Nanobody design against an AAA+ lid domain protein

The starting design was a 125-residue nanobody, placed against a helical face and the neighbouring loops of its target, an AAA ATPase AAA+ lid domain-containing protein from Euteleostomi. All structures and binding effects described here were predicted, and none was measured.

Target sequence: MGQREQILKLILENESVDHSVNLVDVSRETDGFSGSDLREMCRDAALLCVRDFVHAQNDSPTEDFIRPIHQSDLQKAVGKMKKSKMAGGHGGLLHAALD

Starting nanobody: QVQLVESGGGVVQPGRSLRLSCAASGSTSGIFRMGWYRQAPGKQRELVASIDTGTGSTNYADSVKGRFTISRDNSKNTMYLQMNSLKPEDTAVYYCYANAIIFLGLFSAKAKLYWGQGTQVTVSS

Co-folded model of the target and the binder:
């Protein structure tokens, strides 16, 4: 947990991240995540920021900075990664867990 | 970086057609929208048409709706503007543009604009 928090701090050290982001909470939710999992998760969160920008743009060409990563972006990325890891790693027992 | 090269401009009579092409090269994977602006002498540059590279959604200026069609080919690196029923009011330099996401760090990004050098379209009787 503390190790994952430090990895997240290093990954995000020079990136655009909202001041309210709580990496302790993110580290608590990412038990079993490798360093590469955490980097991919942060990339997924950043891509949500890009998606919001692209979807909000109308017909006018524009230059602007993409908004900072917020806690909700990271929470969504955690959920996506958990879903991916469960699909790949558990052999399908989740739905048939009653068997 | 993105480089854009327009082609297909020329001199035509009213009522005729032209097809403009815009070839994109360089770091094109971040392009999320492409389109055309035009600028007539003494006027401000105005949007003509745009296309979203992800959804294929298009938009047109009211003055060209029903006459112009924007499209991309299968390669997605070349965009076209089919200009039918041309009018003298369509006379302008036509500029291709691309709007692209550029990453400044691993995850921090900005949107940037790229412009072609322009191609002249002249509609005269």
């Amino acid at each position: 947990m503390g190790q994952r928090e430090q990895i997240l701090k290093l990954i995000l050290e020079n990136e655009s991240v909202d001041h309210s982001v709580n990496l302790v909470d993110v580290s608590r939710e990412t038990d079993g995540f490798s360093g590469s999992d955490l980097r991919e998760m942060c990339r997924d969160a950043a891509l949500l920021c890009v998606r919001d920008f692209v979807h909000a743009q109308n017909d006018s060409p524009t230059e602007d900075f993409i908004r900072p990563i917020h806690q909700s972006d990271l929470q969504k990325a955690v959920g996506k990664m958990k879903k991916s890891k469960m699909a790949g790693g558990h052999g399908g027992l989740l739905h048939a867990a009653l068997d | 970086q993105v480089q854009l090269v327009e082609s297909g401009g020329g001199v035509v009579q009213p009522g005729r057609s032209l097809r403009l092409s815009c070839a994109a090269s360089g770091s094109t994977s971040g392009i999320f929208r492409m389109g055309w602006y035009r600028q007539a002498p003494g006027k401000q540059r105005e949007l003509v048409a745009s296309i979203d590279t992800g959804t294929g959604s298009t938009n047109y200026a009211d003055s060209v709706k029903g006459r112009f069609t924007i499209s991309r080919d299968n390669s997605k690196n070349t965009m076209y503007l089919q200009m039918n029923s041309l009018k003298p009011e369509d006379t302008a330099v036509y500029y291709c543009y691309a709007n692209a996401i550029i990453f400044l760090g691993l995850f921090s990004a900005k949107a940037k604009l790229y412009w072609g050098q322009g191609t002249q379209v002249t509609v005269s009787s």

Residues are numbered sequentially along each chain, without an antibody numbering scheme. The binder made most of its contacts through CDR3. Its Phe107 lay among target Ile11, Leu12, Glu15, Cys42, Arg43 and Ala46, while binder residues 106 to 108 hydrogen-bonded to target Glu15. Further along, binder Ala109, Ala111 and Leu113 followed the target loop from Pro61 to Ile66, forming hydrogen bonds through their backbone. Outside CDR3, binder Phe32 rested against target Phe53 and Val54, and binder Asn59 hydrogen-bonded to target Asp59.

Each step made one or two replacements in the working design, meaning the best so far, and was compared with it.

Step 1. G105N, in CDR3, made the nanobody more likely to bind, by the model. The glycine had only grazed target Glu15, whereas the asparagine formed a hydrogen bond to the backbone of target Asn14. A small amide side chain suits an exposed loop with backbone groups available, and that added bond probably explained the gain. Asn105 became part of the working design.

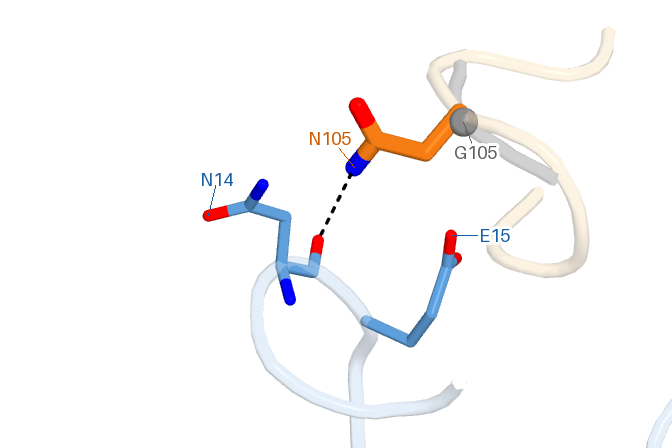
G105N near target Asn14 and Glu15, with the old side chain in gray, the new one in orange and target residues in blue. Throughout, dashed lines are the polar contacts of just the one model drawn; the text follows the consensus of the predictions, so the two can differ.

Step 2. With L113T, also in CDR3, the predicted chance of binding stayed about level. Leucine had lain against target Pro61 and Glu63, with a backbone hydrogen bond to the latter. Threonine kept the proline contact but bonded to the backbone of target Thr62 instead. Elsewhere, binder Arg33, Tyr37 and Ser50 gained polar contacts with target Asp59, while binder Tyr97 lost target Pro61 and binder Asn99 lost its bond to target Thr62. Gains and losses apparently cancelled, and Leu113 stayed.

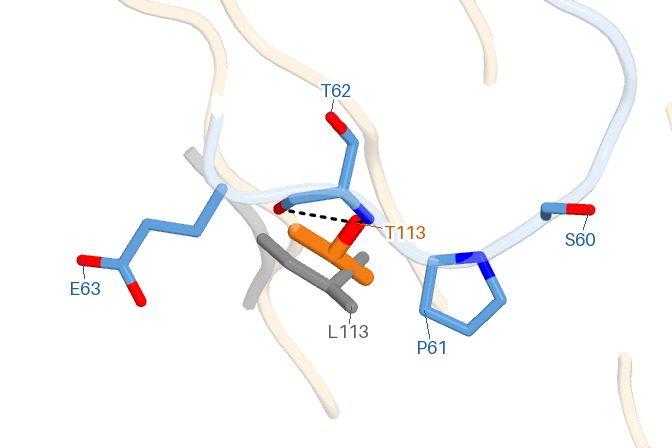
L113T beside target Ser60, Pro61, Thr62 and Glu63.

Step 3. N59T+L104G left the design far less likely to bind, according to the model. In CDR2, Asn59 had hydrogen-bonded to target Asp59, and in CDR3, Leu104 had leaned on target Phe65. The variant could not be placed reliably on the target. Threonine has a shorter reach than asparagine, and glycine removes a hydrophobic contact while loosening the loop, so either could have contributed. Neither was kept.

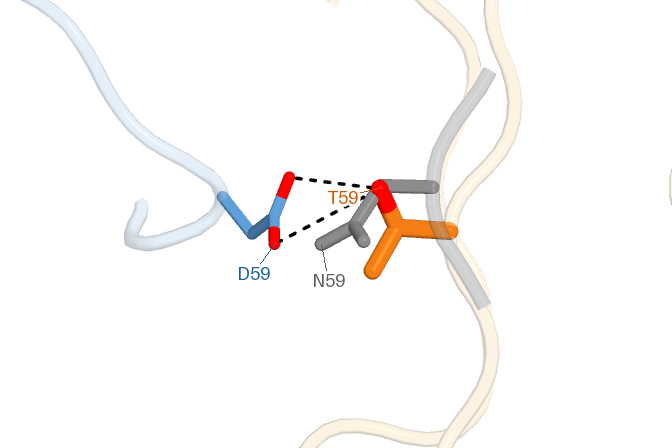
N59T in the binder, shown with target Asp59.

Step 4. The CDR3 replacement K110Q made no appreciable difference to predicted binding. Glutamine lay against target Phe65 just as lysine had. Both have methylene groups that can rest on an aromatic ring, which suggested that this stalk mattered more than the positive charge at its tip. The working design retained Lys110.

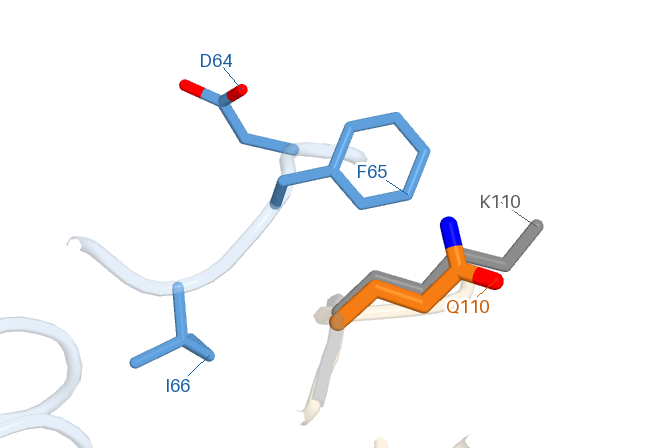
K110Q alongside target Asp64, Phe65 and Ile66.

Step 5. After T28I, in CDR1, the model found binding about as likely as before. Neither threonine nor isoleucine made a lasting contact with the target, so the extra hydrophobic surface had no evident partner. The replacement was set aside.

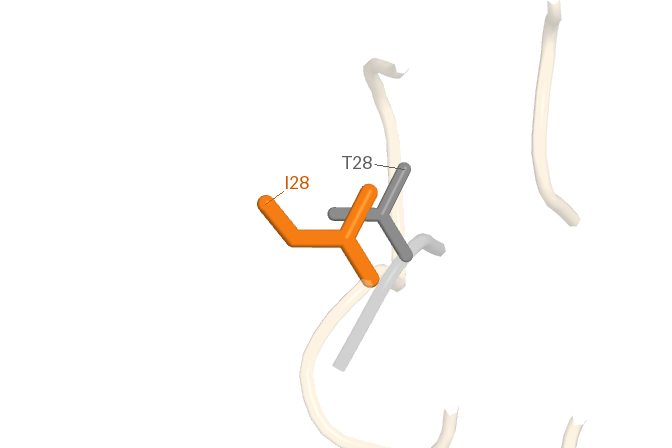
T28I, with no target residue near enough to be drawn.

Step 6. K110L+A111K made binding far less likely in the model. Within CDR3, Lys110 had rested on target Phe65, and Ala111 had touched target Phe53 while pairing its backbone with that of target Asp64. No dependable bound structure emerged for the variant. A long, charged side chain in the alanine's place was a plausible cause, though this step alone could not separate the replacements. Both were dropped.

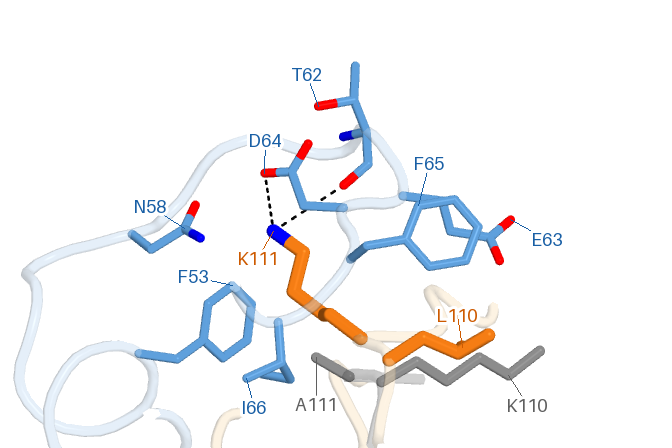
K110L+A111K with target Phe53, Asn58, Thr62, Glu63, Asp64, Phe65 and Ile66.

Step 7. A111K on its own was also far less likely to bind, by the model, and again its position on the target was uncertain. This replacement was therefore enough to account for the previous result, leaving the effect of Leu110 unknown. Alanine's methyl group had fitted against target Phe53 where the two backbones ran close together. Lysine probably needed more room than that, and would have brought a charge to a nonpolar contact. Ala111 remained.

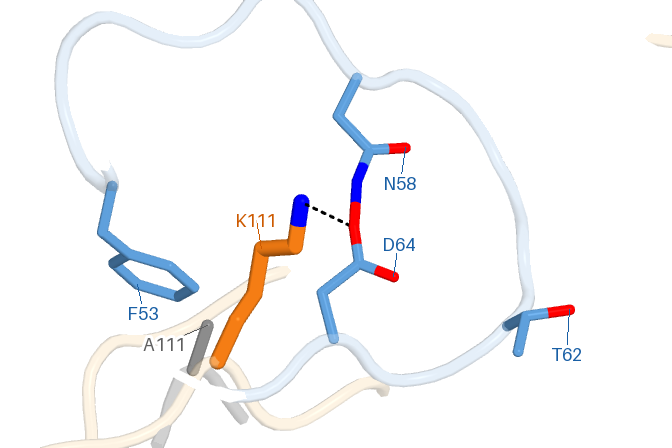
A111K amid target Phe53, Asn58, Thr62 and Asp64.

Step 8. The model judged N99D, in CDR3, far less likely to bind. Asparagine had hydrogen-bonded to the backbone of target Thr62, but the aspartate variant gave no trustworthy complex. The two side chains are nearly the same size, so chemistry was the likelier explanation. Aspartate lacks the amide's hydrogen-bond donor and adds negative charge near a loop already carrying target Asp59, Glu63 and Asp64. The asparagine was kept.

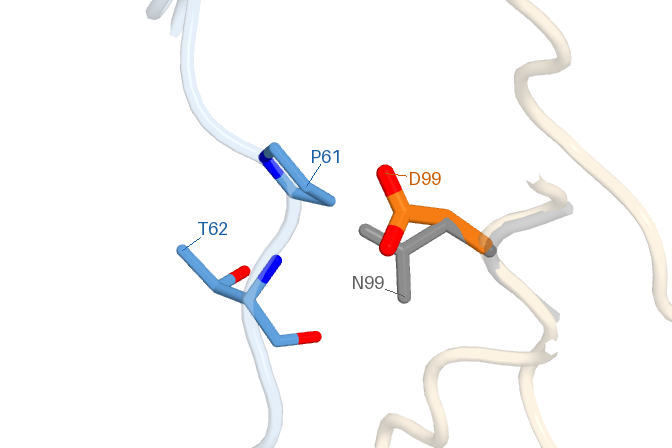
N99D, laid onto the earlier design's pose, with target Pro61 and Thr62.

Step 9. For F107G+L113I, both in CDR3, the predicted likelihood of binding fell sharply. Glycine preserved the backbone hydrogen bond to target Glu15 but gave up the ring's contacts with target Ile11, Glu15, Cys42, Arg43 and Ala46. Isoleucine kept the leucine's contacts and added target Thr62. Binder Ile101 also reached target Phe53, and binder Phe103 settled against target Val50, without rescuing the design. Emptying the phenylalanine's pocket was the most plausible cause, although it was not tested alone. The working design did not change.

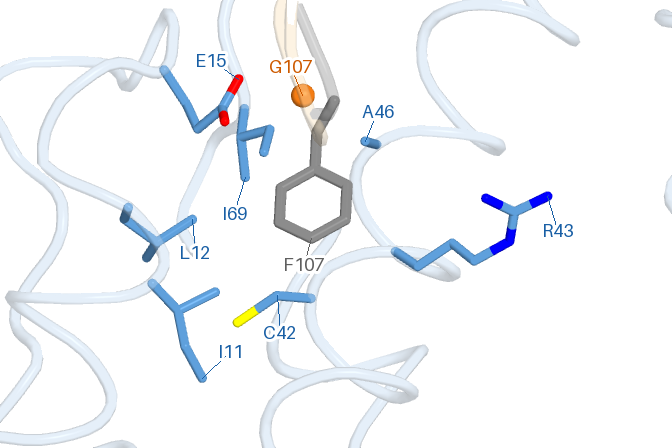
F107G among target Ile11, Leu12, Glu15, Cys42, Arg43, Ala46 and Ile69.

Step 10. L113V yielded a design that the model considered more likely to bind. Valine maintained the contacts with target Pro61 and Glu63, including the backbone hydrogen bond, and also touched target Thr62. Its compact, branched shape favors an extended backbone and may have fitted this loop more closely. Threonine, similar in shape but polar, had brought no gain, so nonpolar character probably mattered too. Val113 joined Asn105 in the working design.

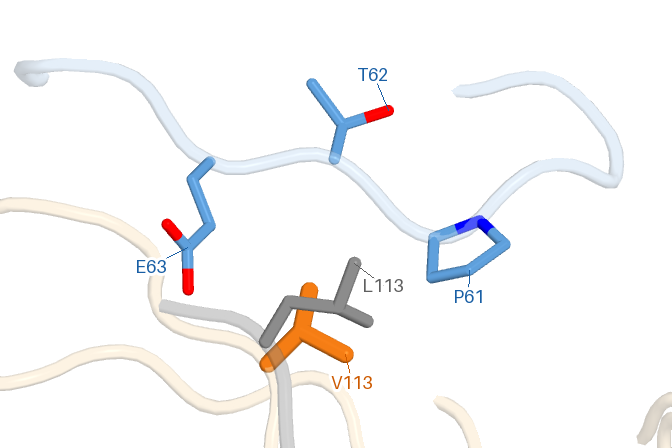
L113V next to target Pro61, Thr62 and Glu63.

Step 11. N59R, in CDR2, left the design neither more nor less likely to bind, as modelled. Asparagine had touched and hydrogen-bonded to target Asp59, and arginine formed a salt bridge with it. Meanwhile, binder Phe32 and Arg33 lost their close contact with target Gln57. Those losses may have offset the charge pair, or the salt bridge may have been worth little in competition with water. The binder kept Asn59.

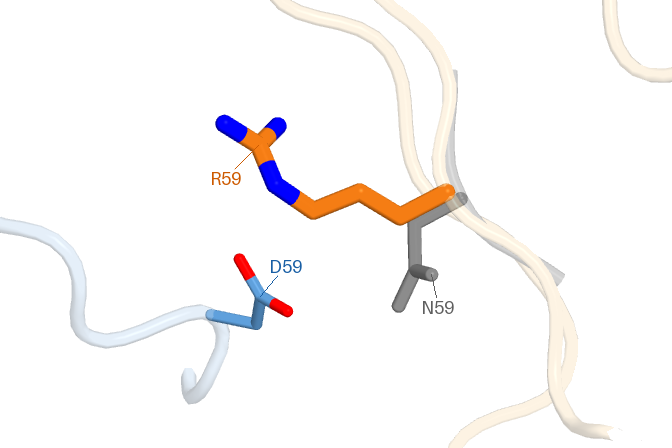
N59R in the binder, opposite target Asp59.

Step 12. With A111Y, the CDR3 alanine became a tyrosine, and the model rated binding far less likely. Alanine had met target Phe53 and bonded through its backbone to target Asp64, whereas the variant found no convincing placement. Tyrosine might seem a natural partner for phenylalanine, but a bulky aromatic residue now shared the fate of a long charged one. Lack of space was the simplest explanation for both, and Ala111 stayed.

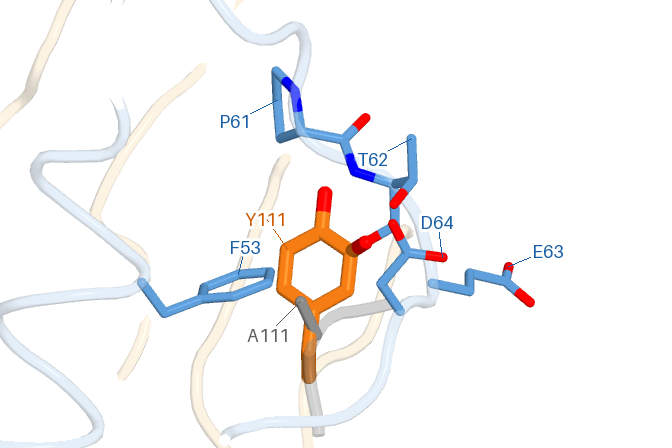
A111Y with target Phe53, Pro61, Thr62, Glu63 and Asp64.

Step 13. F32S+N59D was predicted to be much less likely to bind. In CDR1, Phe32 had covered target Phe53, Val54 and Gln57, while serine offered only a hydrogen bond to that glutamine. In CDR2, the new aspartate still touched target Asp59, but a hydrogen bond had given way to neighbouring negative charges. Binder Arg33, Asn99 and Ile101 gained contacts with target Asp59, Gln57 and Phe53, respectively, which did not compensate. Lost hydrophobic cover and charge repulsion could each have done harm, and the pair was discarded.

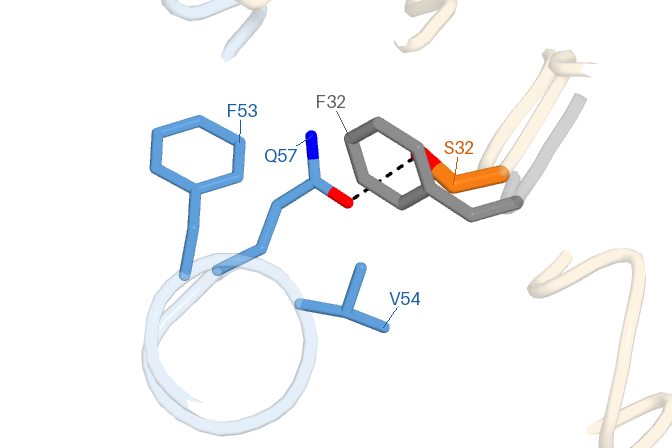
F32S facing target Phe53, Val54 and Gln57.

Step 14. Together, S50Y+F103W raised the likelihood of binding in the model. In CDR2, serine had scarcely reached target Asp59, whereas tyrosine lay against it and formed a hydrogen bond. In CDR3, phenylalanine had only brushed target Leu47 and Val50, whereas tryptophan spread over both and over target Ala46. Binder Arg33 lost contact with target Gln57, and binder Ile101 with target Val54. Both larger side chains appeared to close gaps with suitable chemistry, a hydroxyl for the acid and a broad ring for the nonpolar helix face. Their separate shares were unknown, and both entered the working design.

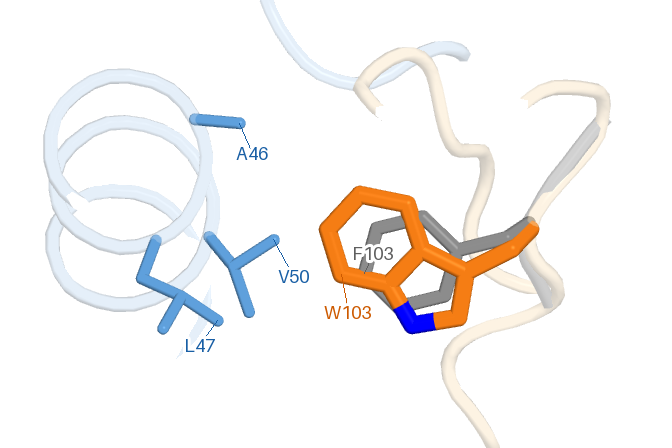
F103W against target Ala46, Leu47 and Val50.

Step 15. The modelled prospect of binding hardly moved with F32Y+K110R. In CDR1, tyrosine kept the contact with target Val54 and lost target Phe53, but touched and hydrogen-bonded to target Gln57. In CDR3, arginine rested on target Phe65 as lysine and glutamine had. Binder Asn99 also traded its contact with target Pro61 for a hydrogen bond to target Gln57. This looked like an even exchange of nonpolar contacts for polar ones, and neither replacement was adopted.

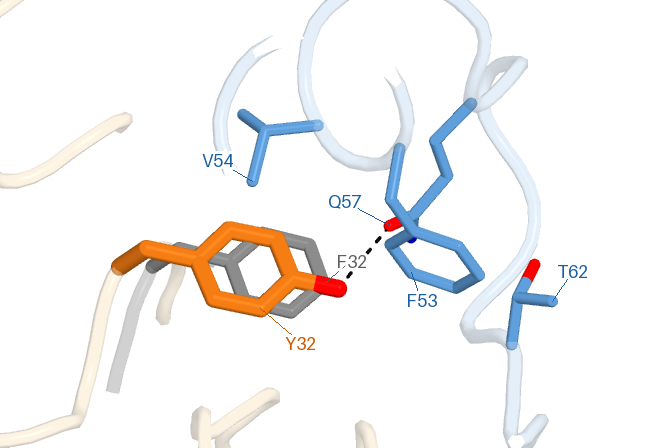
F32Y with target Phe53, Val54, Gln57 and Thr62.

Step 16. L104F, in CDR3, was about as likely to bind as the working design, by the model. Leucine and phenylalanine both leaned on target Phe65, and the ring found no additional partner. An aliphatic side chain seemed to serve this contact as well as an aromatic one, so Leu104 remained.

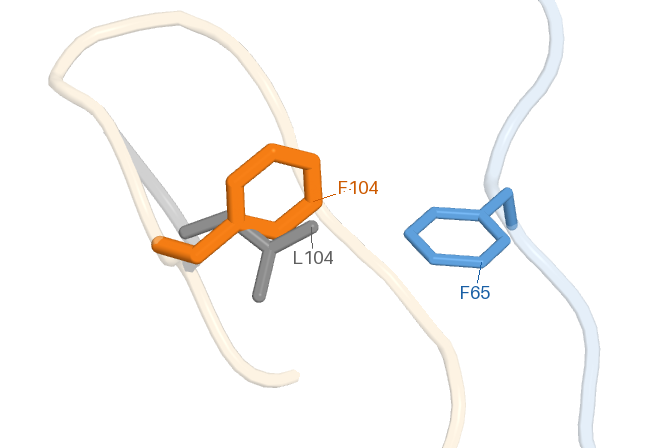
L104F beside target Phe65.

Step 17. By the model, I101L made the nanobody less likely to bind. This CDR3 position touched target Val50 with either side chain, and leucine also reached target Ile66, so the contacts did not explain the decline. Moving the branch point away from the backbone may have altered the fit or the loop's preferred shape. Ile101 was retained.

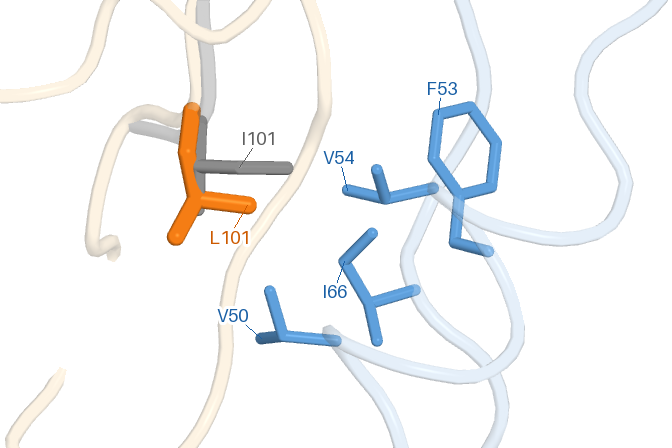
I101L among target Val50, Phe53, Val54 and Ile66.

Step 18. V113D, in CDR3, brought a steep drop in the predicted chance of binding. Valine had lain along target Pro61, Thr62 and Glu63, with a backbone hydrogen bond to the last, but the model could not settle on a complex for aspartate. Since uncharged threonine had been tolerated, the likely trouble was negative charge close to target Glu63 and Asp64. The working design kept Val113.

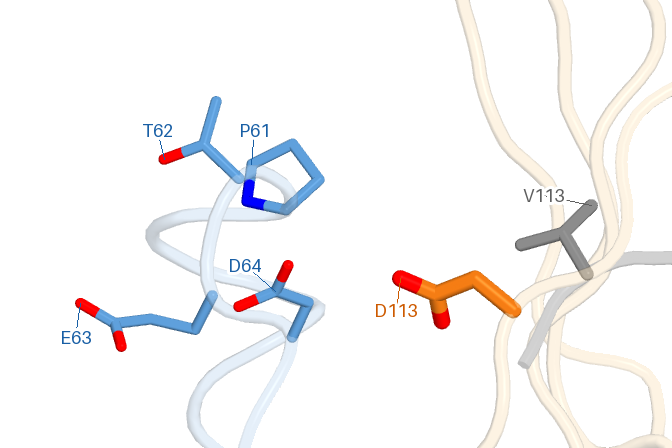
V113D near target Pro61, Thr62, Glu63 and Asp64.

The best design overall was the one from step 14, carrying S50Y+F103W+G105N+L113V. By the model it was far more likely to bind than the starting nanobody, and its interface was predicted with confidence.

Final nanobody: QVQLVESGGGVVQPGRSLRLSCAASGSTSGIFRMGWYRQAPGKQRELVAYIDTGTGSTNYADSVKGRFTISRDNSKNTMYLQMNSLKPEDTAVYYCYANAIIWLNLFSAKAKVYWGQGTQVTVSS

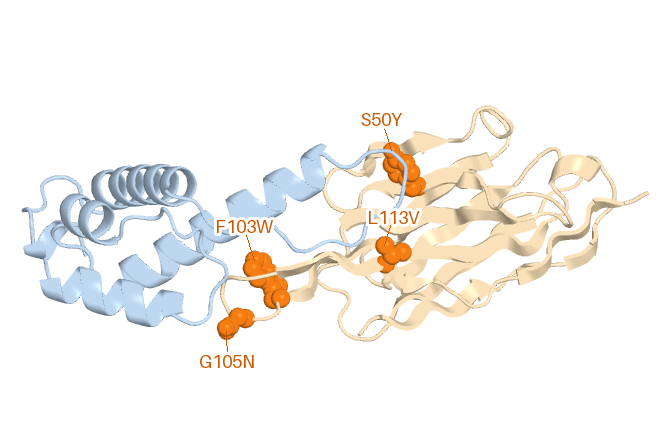
The whole final complex, with the target in pale blue, the binder in pale orange and the side chains that differ from the start as orange spheres.

For this target, the predictions favored hydrophobic cover on the helices and close backbone pairing along the loops, mostly supplied by CDR3. On the helices, that meant binder Phe107 in the pocket around target Ile11, Cys42 and Ala46, isoleucine rather than leucine at binder position 101, and an aromatic residue at binder position 32 near target Val54. Binder Trp103, over target Ala46, Leu47 and Val50, was favored jointly with binder Tyr50, which reached target Asp59.

Along the loops, the predictions favored a very small side chain at binder position 111, a compact nonpolar one at 113, and neutral amides at 99 and 105 to bond with the target's backbone. The bonds from binder residues 106 to 108 to target Glu15 persisted in the final design. Binder positions 104 and 110 accepted alternatives that still covered target Phe65. The changes to avoid were bulk at binder position 111, negative charge facing the acidic loop from target Asp59 to Asp64 and, on the evidence of paired replacements only, stripping the large hydrophobic side chains from binder positions 32, 104 and 107.